Designing a minibinder against SoxZ

The target is SoxZ, a thiosulfate oxidation carrier complex protein from Pleomorphomonadaceae. The site is built largely from β-strands, where greasy side chains lie close to acidic ones and to polar backbone groups. Covering the greasy parts releases water, but any polar group buried along with them needs a new partner. A binder must balance these demands while keeping its own fold.

Target sequence: MERPRLRLPERVRAGDVVPVRALLMHPMESGLRLGPDGGRVPRRIVYRIACSFEGEPLLVMDLEPGIAANPYVEFAFLARRSGTLTVVYTEDGGAETAVEAFIEVEA

Starting binder: MLYVPSGGTKTVVLRFKAYRDVRVFLTFYVVDDDGNEERRSVTVDVAANSEKEVRLRFRVARRRR

Predicted starting complex, target first:
């Protein structure tokens, strides 16, 4: 899988809403496209995106074929302490890629 | 890509399990029998500590001249 990107504030105050934007460069092959030889290009989608903060889950998304290439997810959560946000993408076949970002939370 | 026959409808089911308030943006490509593509974007709000199943219905006009 290509490299994912995270964008979020580096620093917030406790109780602030933290906006998170996550992008993965991924073809999201549906399994219905025909290649140059007339054969189907195999299906290869990200079927799960899981977000966690300091090991605590925030969001799990289950996806179906049809999602556009380079899936983009935006979400927000309340941050009460400093920690690491992790976003894990799982594609067909079970391969995973993850991206992490640290956010500092001021008391 | 989401394939929808001309004049047809296709439903996509998305499942979210949220542990905090989230807003999710997703984009679909909808393709008809003639290979015409349309981009459709969706915004979904899911409350903290809830699960949400979202049914999205995509419709393509039947007649093409």
């Amino acid at each position: 899988m290509e490299r994912p990107r995270l964008r979020l504030p580096e620093r917030v105050r406790a109780g602030d809403v933290v906006p998170v934007r996550a992008l993965l460069m991924h073809p999201m092959e549906s399994g219905l496209r025909l290649g140059p030889d007339g054969g189907r290009v195999p299906r290869r989608i990200v079927y799960r995106i899981a977000c966690s903060f300091e090991g605590e889950p925030l969001l799990v998304m289950d996806l179906e074929p049809g999602i556009a290439a380079n899936p983009y997810v935006e979400f927000a959560f309340l941050a009460r302490r400093s920690g690491t946000l992790t976003v894990v993408y799982t594609e067909d076949g079970g391969a995973e890629t993850a991206v992490e970002a640290f956010i500092e939370v001021e008391a | 890509m989401l394939y929808v026959p001309s004049g047809g409808t296709k439903t996509v089911v998305l499942r979210f399990k949220a542990y905090r308030d989230v807003r999710v943006f997703l984009t679909f490509y909808v393709v008809d029998d003639d290979g015409n593509e349309e981009r459709r974007s969706v915004t979904v709000d899911v409350a903290a500590n809830s699960e949400k199943e979202v049914r999205l219905r995509f419709r393509v006009a039947r007649r093409r001249r």

All structures and binding outcomes here are computational estimates, and none has been measured. At the start, the binder's first strand pairs with the target backbone at L58, V60 and D62, while its second strand touches target L59, I67, A68 and E74. Each trial mutates the parent sequence, meaning the best binder so far.

Trial 1. M1Y and L2D, at the binder's N-terminus, are predicted to leave binding about the same. The old residues only graze the target near G66. Y1 finds no lasting partner, while D2 forms a salt bridge with target R40. An exposed ion pair competes with water, which may be why it adds so little. Neither mutation is kept.

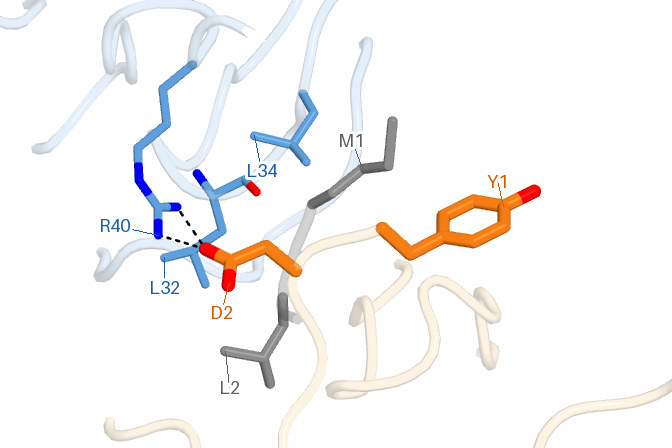
L2D and M1Y near target L32, L34 and R40, with the old binder laid onto the new pose; old side chains are gray, new ones orange and target residues blue. Here and below, any dashes link polar atoms that lie close in one sampled model; a bond that most other predictions lack is treated as absent in the text.

Trial 2. K17W in the first strand and V24E in the second are predicted to diminish binding. In the parent, K17 pairs its backbone with target V60, and V24 rests on target L59. The variant has no reliable bound model. A carboxylate against leucine is a plausible cause, though the bulky tryptophan could contribute. Both are discarded.

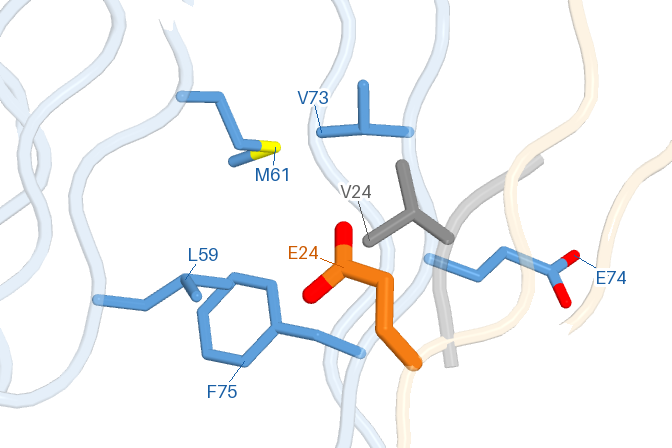
V24E beside target L59, M61, V73, E74 and F75.

Trial 3. Together, L2M, R15E, A18S and V24G are predicted to diminish binding, and the binder can no longer be placed with confidence. Residues 2 and 18 had only light contacts. E15 would bring negative charge near its backbone partner, target D62, and G24 gives up the side chain that covered target L59. Either could matter, and the parent stands.

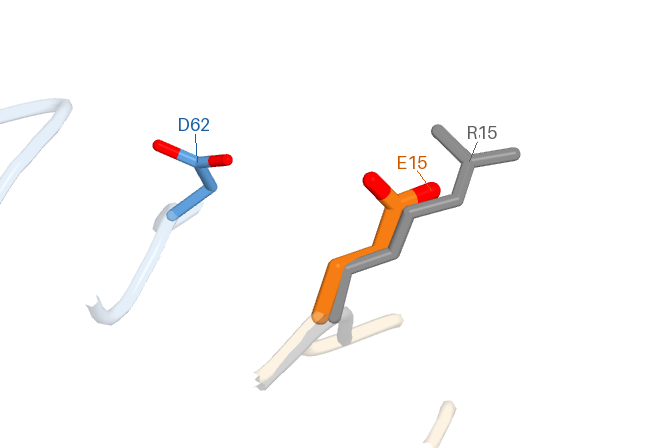
R15E next to target D62.

Trial 4. L14A and R15Q, neighbors in the first strand, have little predicted effect on binding. A14, like the leucine, only brushes the target. Q15 keeps the backbone hydrogen bond to target D62, so that pairing does not require arginine. Binder V12 and V13 gain contacts while R20 loses its salt bridge to target E56. The parent is unchanged.

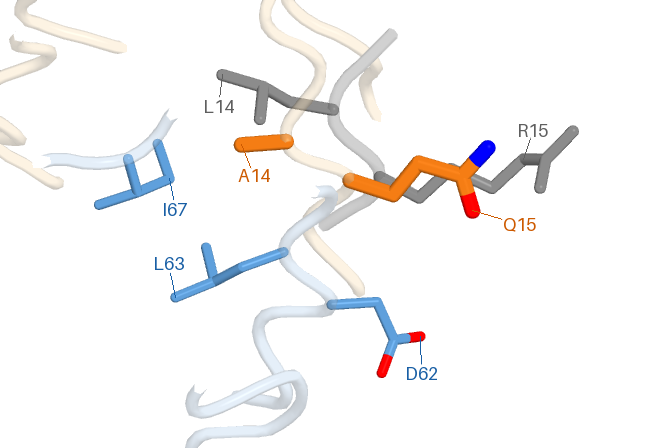
R15Q and L14A with target D62, L63 and I67.

Trial 5. With V13I and R20P, predicted binding holds steady. In the first strand, I13 makes a backbone hydrogen bond to target E64, which valine only grazed. In the loop, P20 still leans on target L58 but cannot form arginine's salt bridge to E56. That bridge seems dispensable, unless the new bond compensates. Neither mutation is adopted.

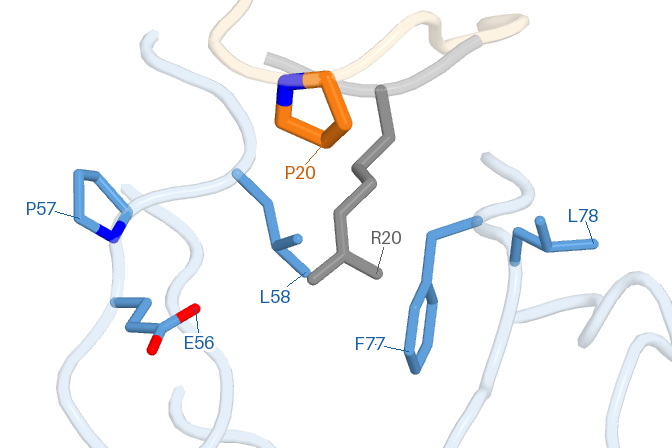
R20P among target E56, P57, L58, F77 and L78.

Trial 6. F25N, T27N, F28Y and Y29E remodel the second strand with no clear change in predicted binding. N25 trades packing on target E74 for backbone pairing with it, and N27 pairs with target Y72. Y28 loosens the contact with target I67, while E29 stays on A68. New hydrogen bonds may simply offset lost packing, and the set is dropped.

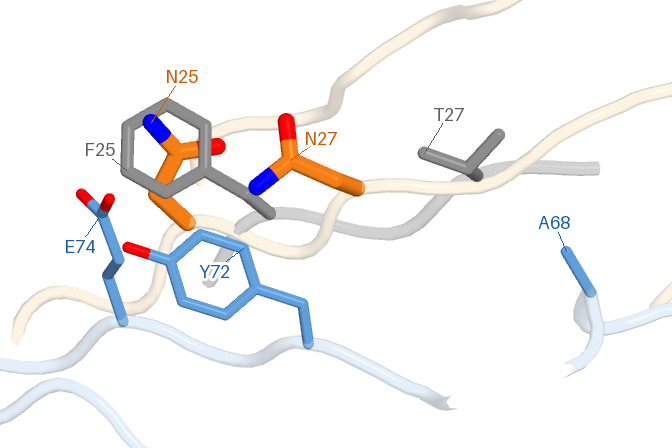
F25N and T27N with target A68, Y72 and E74.

Trial 7. Predicted binding diminishes with Y19H and F25V. The parent's loop residue Y19 covers target P57 and L58 and pairs with the L58 backbone, while F25 lies against target E74. No convincing complex emerges. Both replacements offer less surface, but since position 25 accepted asparagine in trial 6, suspicion leans toward the lost tyrosine. The parent remains.

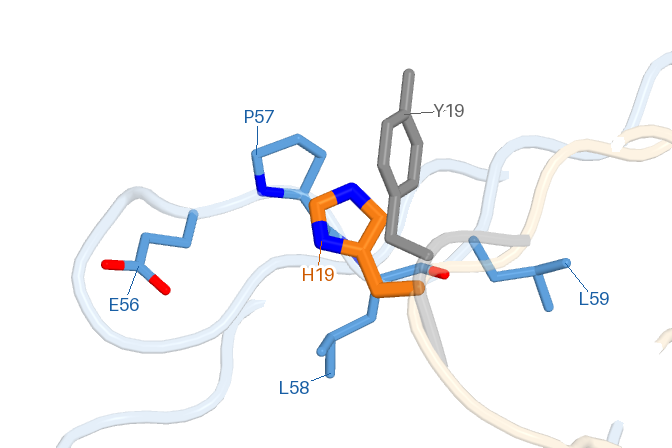
Y19H near target E56, P57, L58 and L59, with the variant laid onto the earlier design's pose.

Trial 8. L14G, F16M and A18S, all in the first strand, are predicted to diminish binding and leave the bound position uncertain. F16 had covered target L59 and M61, whereas L14 and A18 made only glancing contacts. Methionine lacks the ring's broad, rigid face, and glycine tends to destabilize strands, so packing or folding could be responsible. All are rejected.

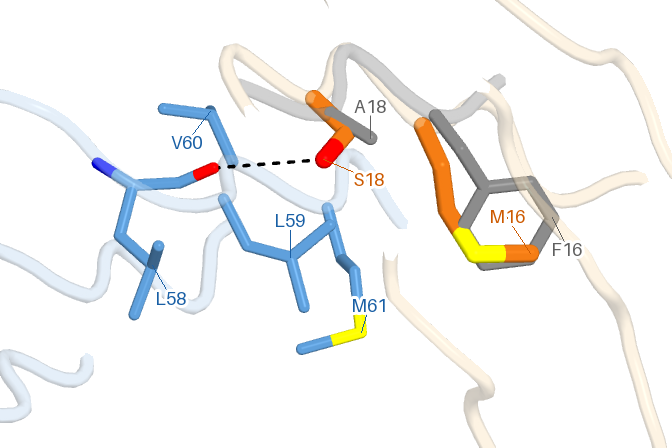
F16M and A18S opposite target L58, L59, V60 and M61.

Trial 9. R20Q and Y29P are predicted to boost binding. Loop residue Q20 gives up the salt bridge to target E56 but keeps L58, adds packing on F77 and hydrogen-bonds to the L78 backbone. Its neutral amide seems suited to a spot that mixes greasy side chains with polar backbone. In the second strand, P29 touches target A68 as tyrosine did. The credit cannot be divided, and both enter the parent sequence.

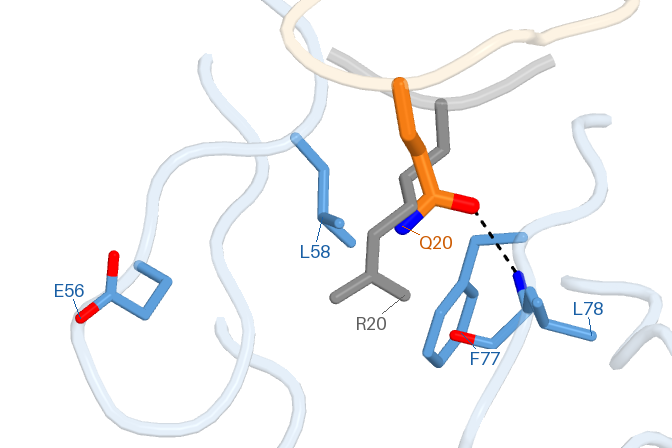
R20Q with target E56, L58, F77 and L78.

Trial 10. L2K, R15H, T27Q and R39A make little difference to predicted binding. H15 and Q27 preserve the parent's backbone pairing with target D62 and Y72, respectively, as bonds that need no particular side chain often allow. K2 leaves target G66, and A39, in the third strand, loses a faint contact with Y72. None is retained.

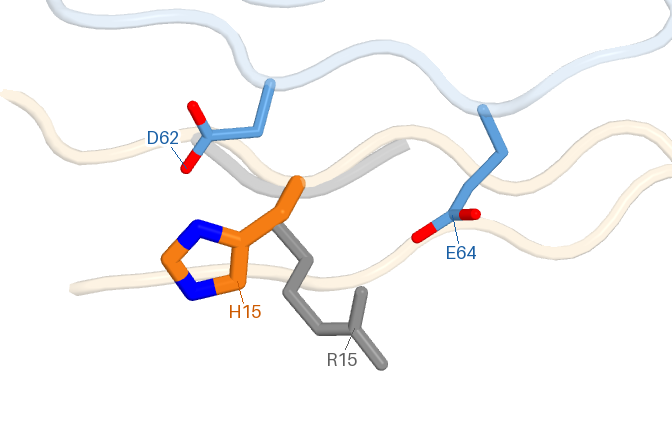
R15H beside target D62 and E64.

Trial 11. R15P, Q20D and F25R are predicted to diminish binding sharply, with no dependable model of the complex. Proline lacks the backbone NH used in strand pairing, which threatens the link to target D62. D20 cannot donate a side-chain hydrogen bond to target L78, and R25 replaces a ring that lay on target E74. Their effects cannot be separated, and the parent stays.

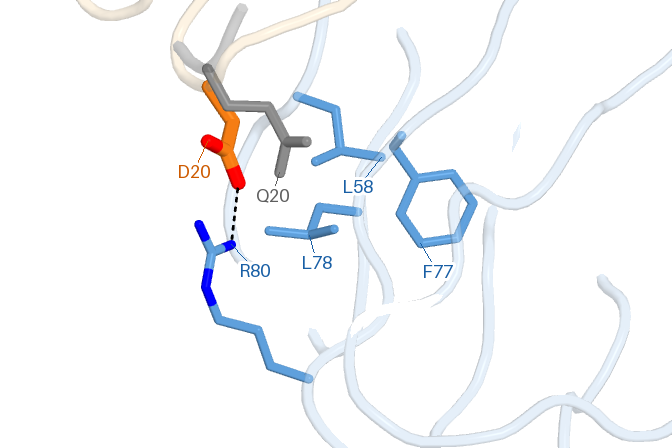
Q20D near target L58, F77, L78 and R80.

Trial 12. Predicted binding gets a boost from K17R and V22L. R17 keeps lysine's backbone pairing with target V60. In the second strand, V22 scarcely reached target L59 and A76, but the longer leucine settles on L59 and F77. Fuller hydrophobic coverage is the likeliest explanation, although binder L2 and V13 also gain backbone bonds and L26 leaves target V73. Both mutations are carried forward.

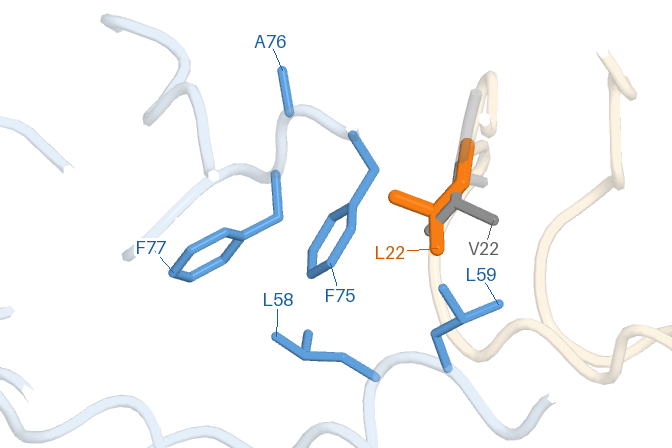
V22L with target L58, L59, F75, A76 and F77.

Trial 13. R15M and Y19D are predicted to diminish binding. Backbone pairing with target D62 and L58 survives, and D19 still touches L58, but tyrosine's contact with target P57 is gone. Since position 15 tolerated glutamine and histidine, the missing ring is the likelier cause, consistent with trial 7. Neither is kept.

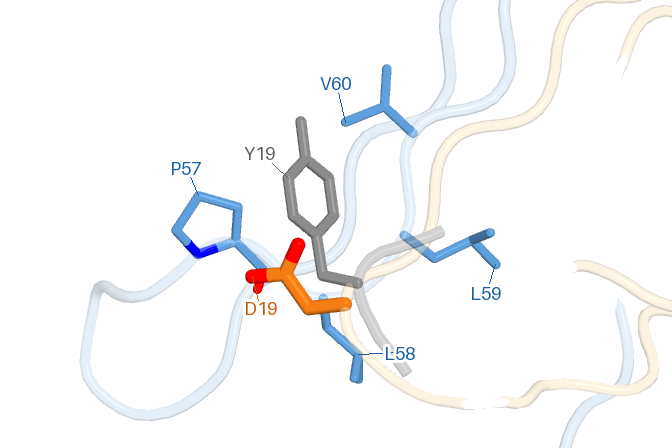
Y19D next to target P57, L58, L59 and V60.

Trial 14. The conservative pair V13T and R39K leaves predicted binding essentially level. T13 keeps the backbone pairing with target E64 and exchanges valine's packing for another hydrogen bond from its backbone. Position 39 has no stable target contact either way, and binder M1 slips off target M28. The parent is retained.

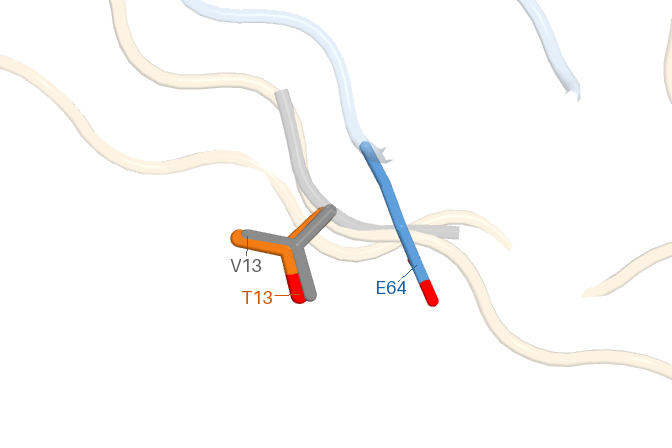
V13T beside target E64.

Trial 15. M1G, S6K, V13T and D21S are predicted to boost binding. G1 largely gives up methionine's packing on target M28 and backbone bonds to I67 and A69. T13 behaves as in trial 14, and loop positions 6 and 21 stay clear of the target. Binder V12 now touches target E64, and R39 bonds to the N70 backbone. These contacts do not clearly explain the gain, but all four mutations join the parent.

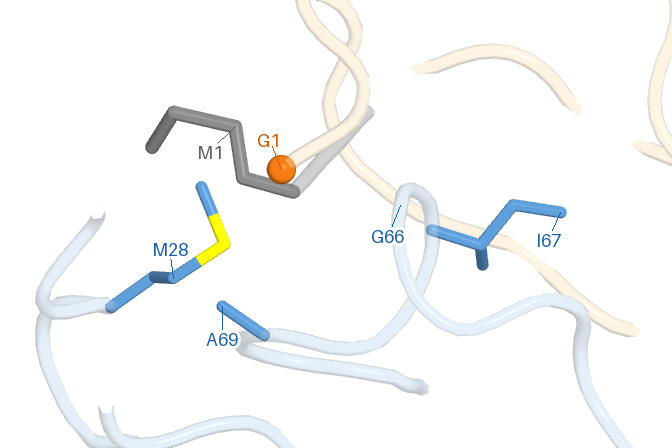
M1G near target M28, G66, I67 and A69.

Trial 16. A boost in binding is predicted for E38Q and R39K in the third strand, combined with F58I in the fourth. None of the new side chains holds a target contact, and K39 loses arginine's bond to target N70. Elsewhere, binder L26 comes to rest on target M61. The effect may be indirect, through how the binder's sheet sits. All three are carried forward.

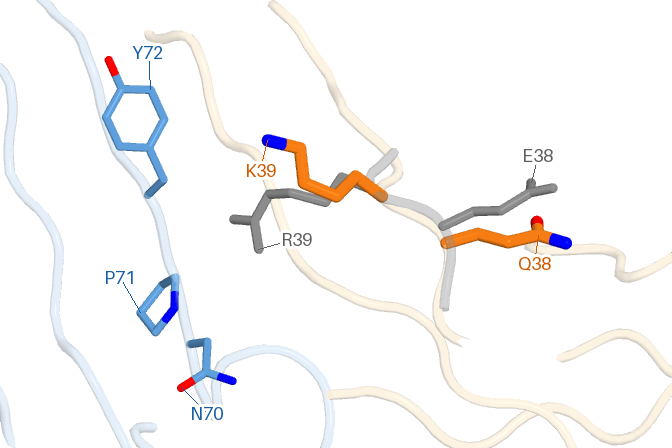
R39K and E38Q with target N70, P71 and Y72.

Trial 17. F16W, R23W, V31I and D33P are predicted to diminish binding greatly, and no trustworthy complex remains. F16 had rested on target M61, R23 skimmed target E74 to A76, and the other two had no steady contact. The tryptophans may crowd the interface, or proline may distort the binder's loop. The parent stands.

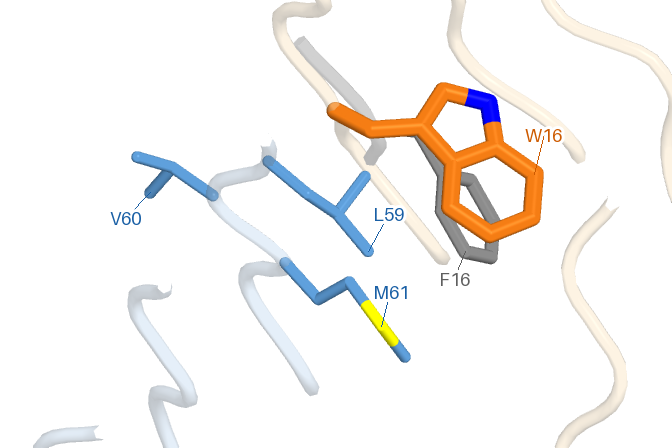
F16W facing target L59, V60 and M61.

Trial 18. T11H and G35W leave predicted binding roughly where it was. In the first strand, H11 only brushes target E64, like the threonine, and now P65 too. In the third, W35 reaches target L32, which glycine did not. These contacts may be too peripheral to matter, and neither mutation is kept.

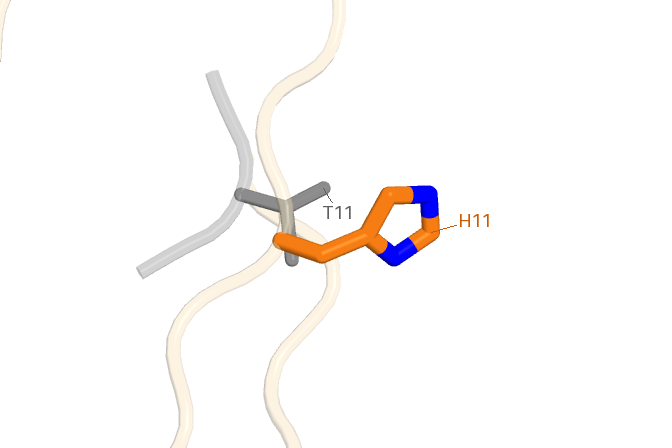
T11H, with no target residue close enough to be drawn.

The best design comes from trial 16 and accumulates the mutations of trials 9, 12, 15 and 16. It is predicted to bind far better than the starting binder, with a confidently modelled interface.

Final binder: GLYVPKGGTKTVTLRFRAYQSLRVFLTFPVVDDDGNEQKRSVTVDVAANSEKEVRLRIRVARRRR

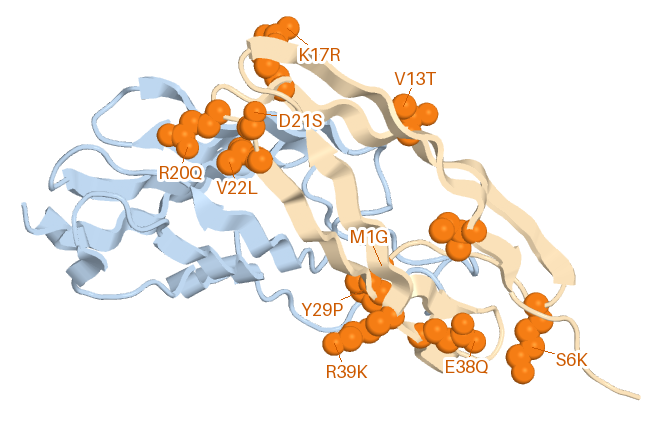
The final complex, with the target pale blue, the binder pale orange and side chains that differ from the start shown as orange spheres.

The predictions favor a binder that pairs with two stretches of SoxZ backbone. Binder positions 13, 15, 17 and 19 meet target E64, D62, V60 and L58, while 25 and 27 meet E74 and Y72. Several of these positions accept varied side chains, though proline or glutamate at 15 appears only in variants with weaker predicted binding.

Between these stretches, the models favor hydrophobic cover for target L59, M61 and F77, supplied by binder F16, L22, V24 and L26. In the adjoining loop, they favor tyrosine at 19 over target P57 and L58, and a neutral amide at 20 that can reach the L78 backbone. Salt bridges at the margins show no clear predicted benefit. Although these mutations were all tried alongside others, the predictions argue against replacing F16 or Y19, putting charge or glycine at 24, and placing an acid at 20.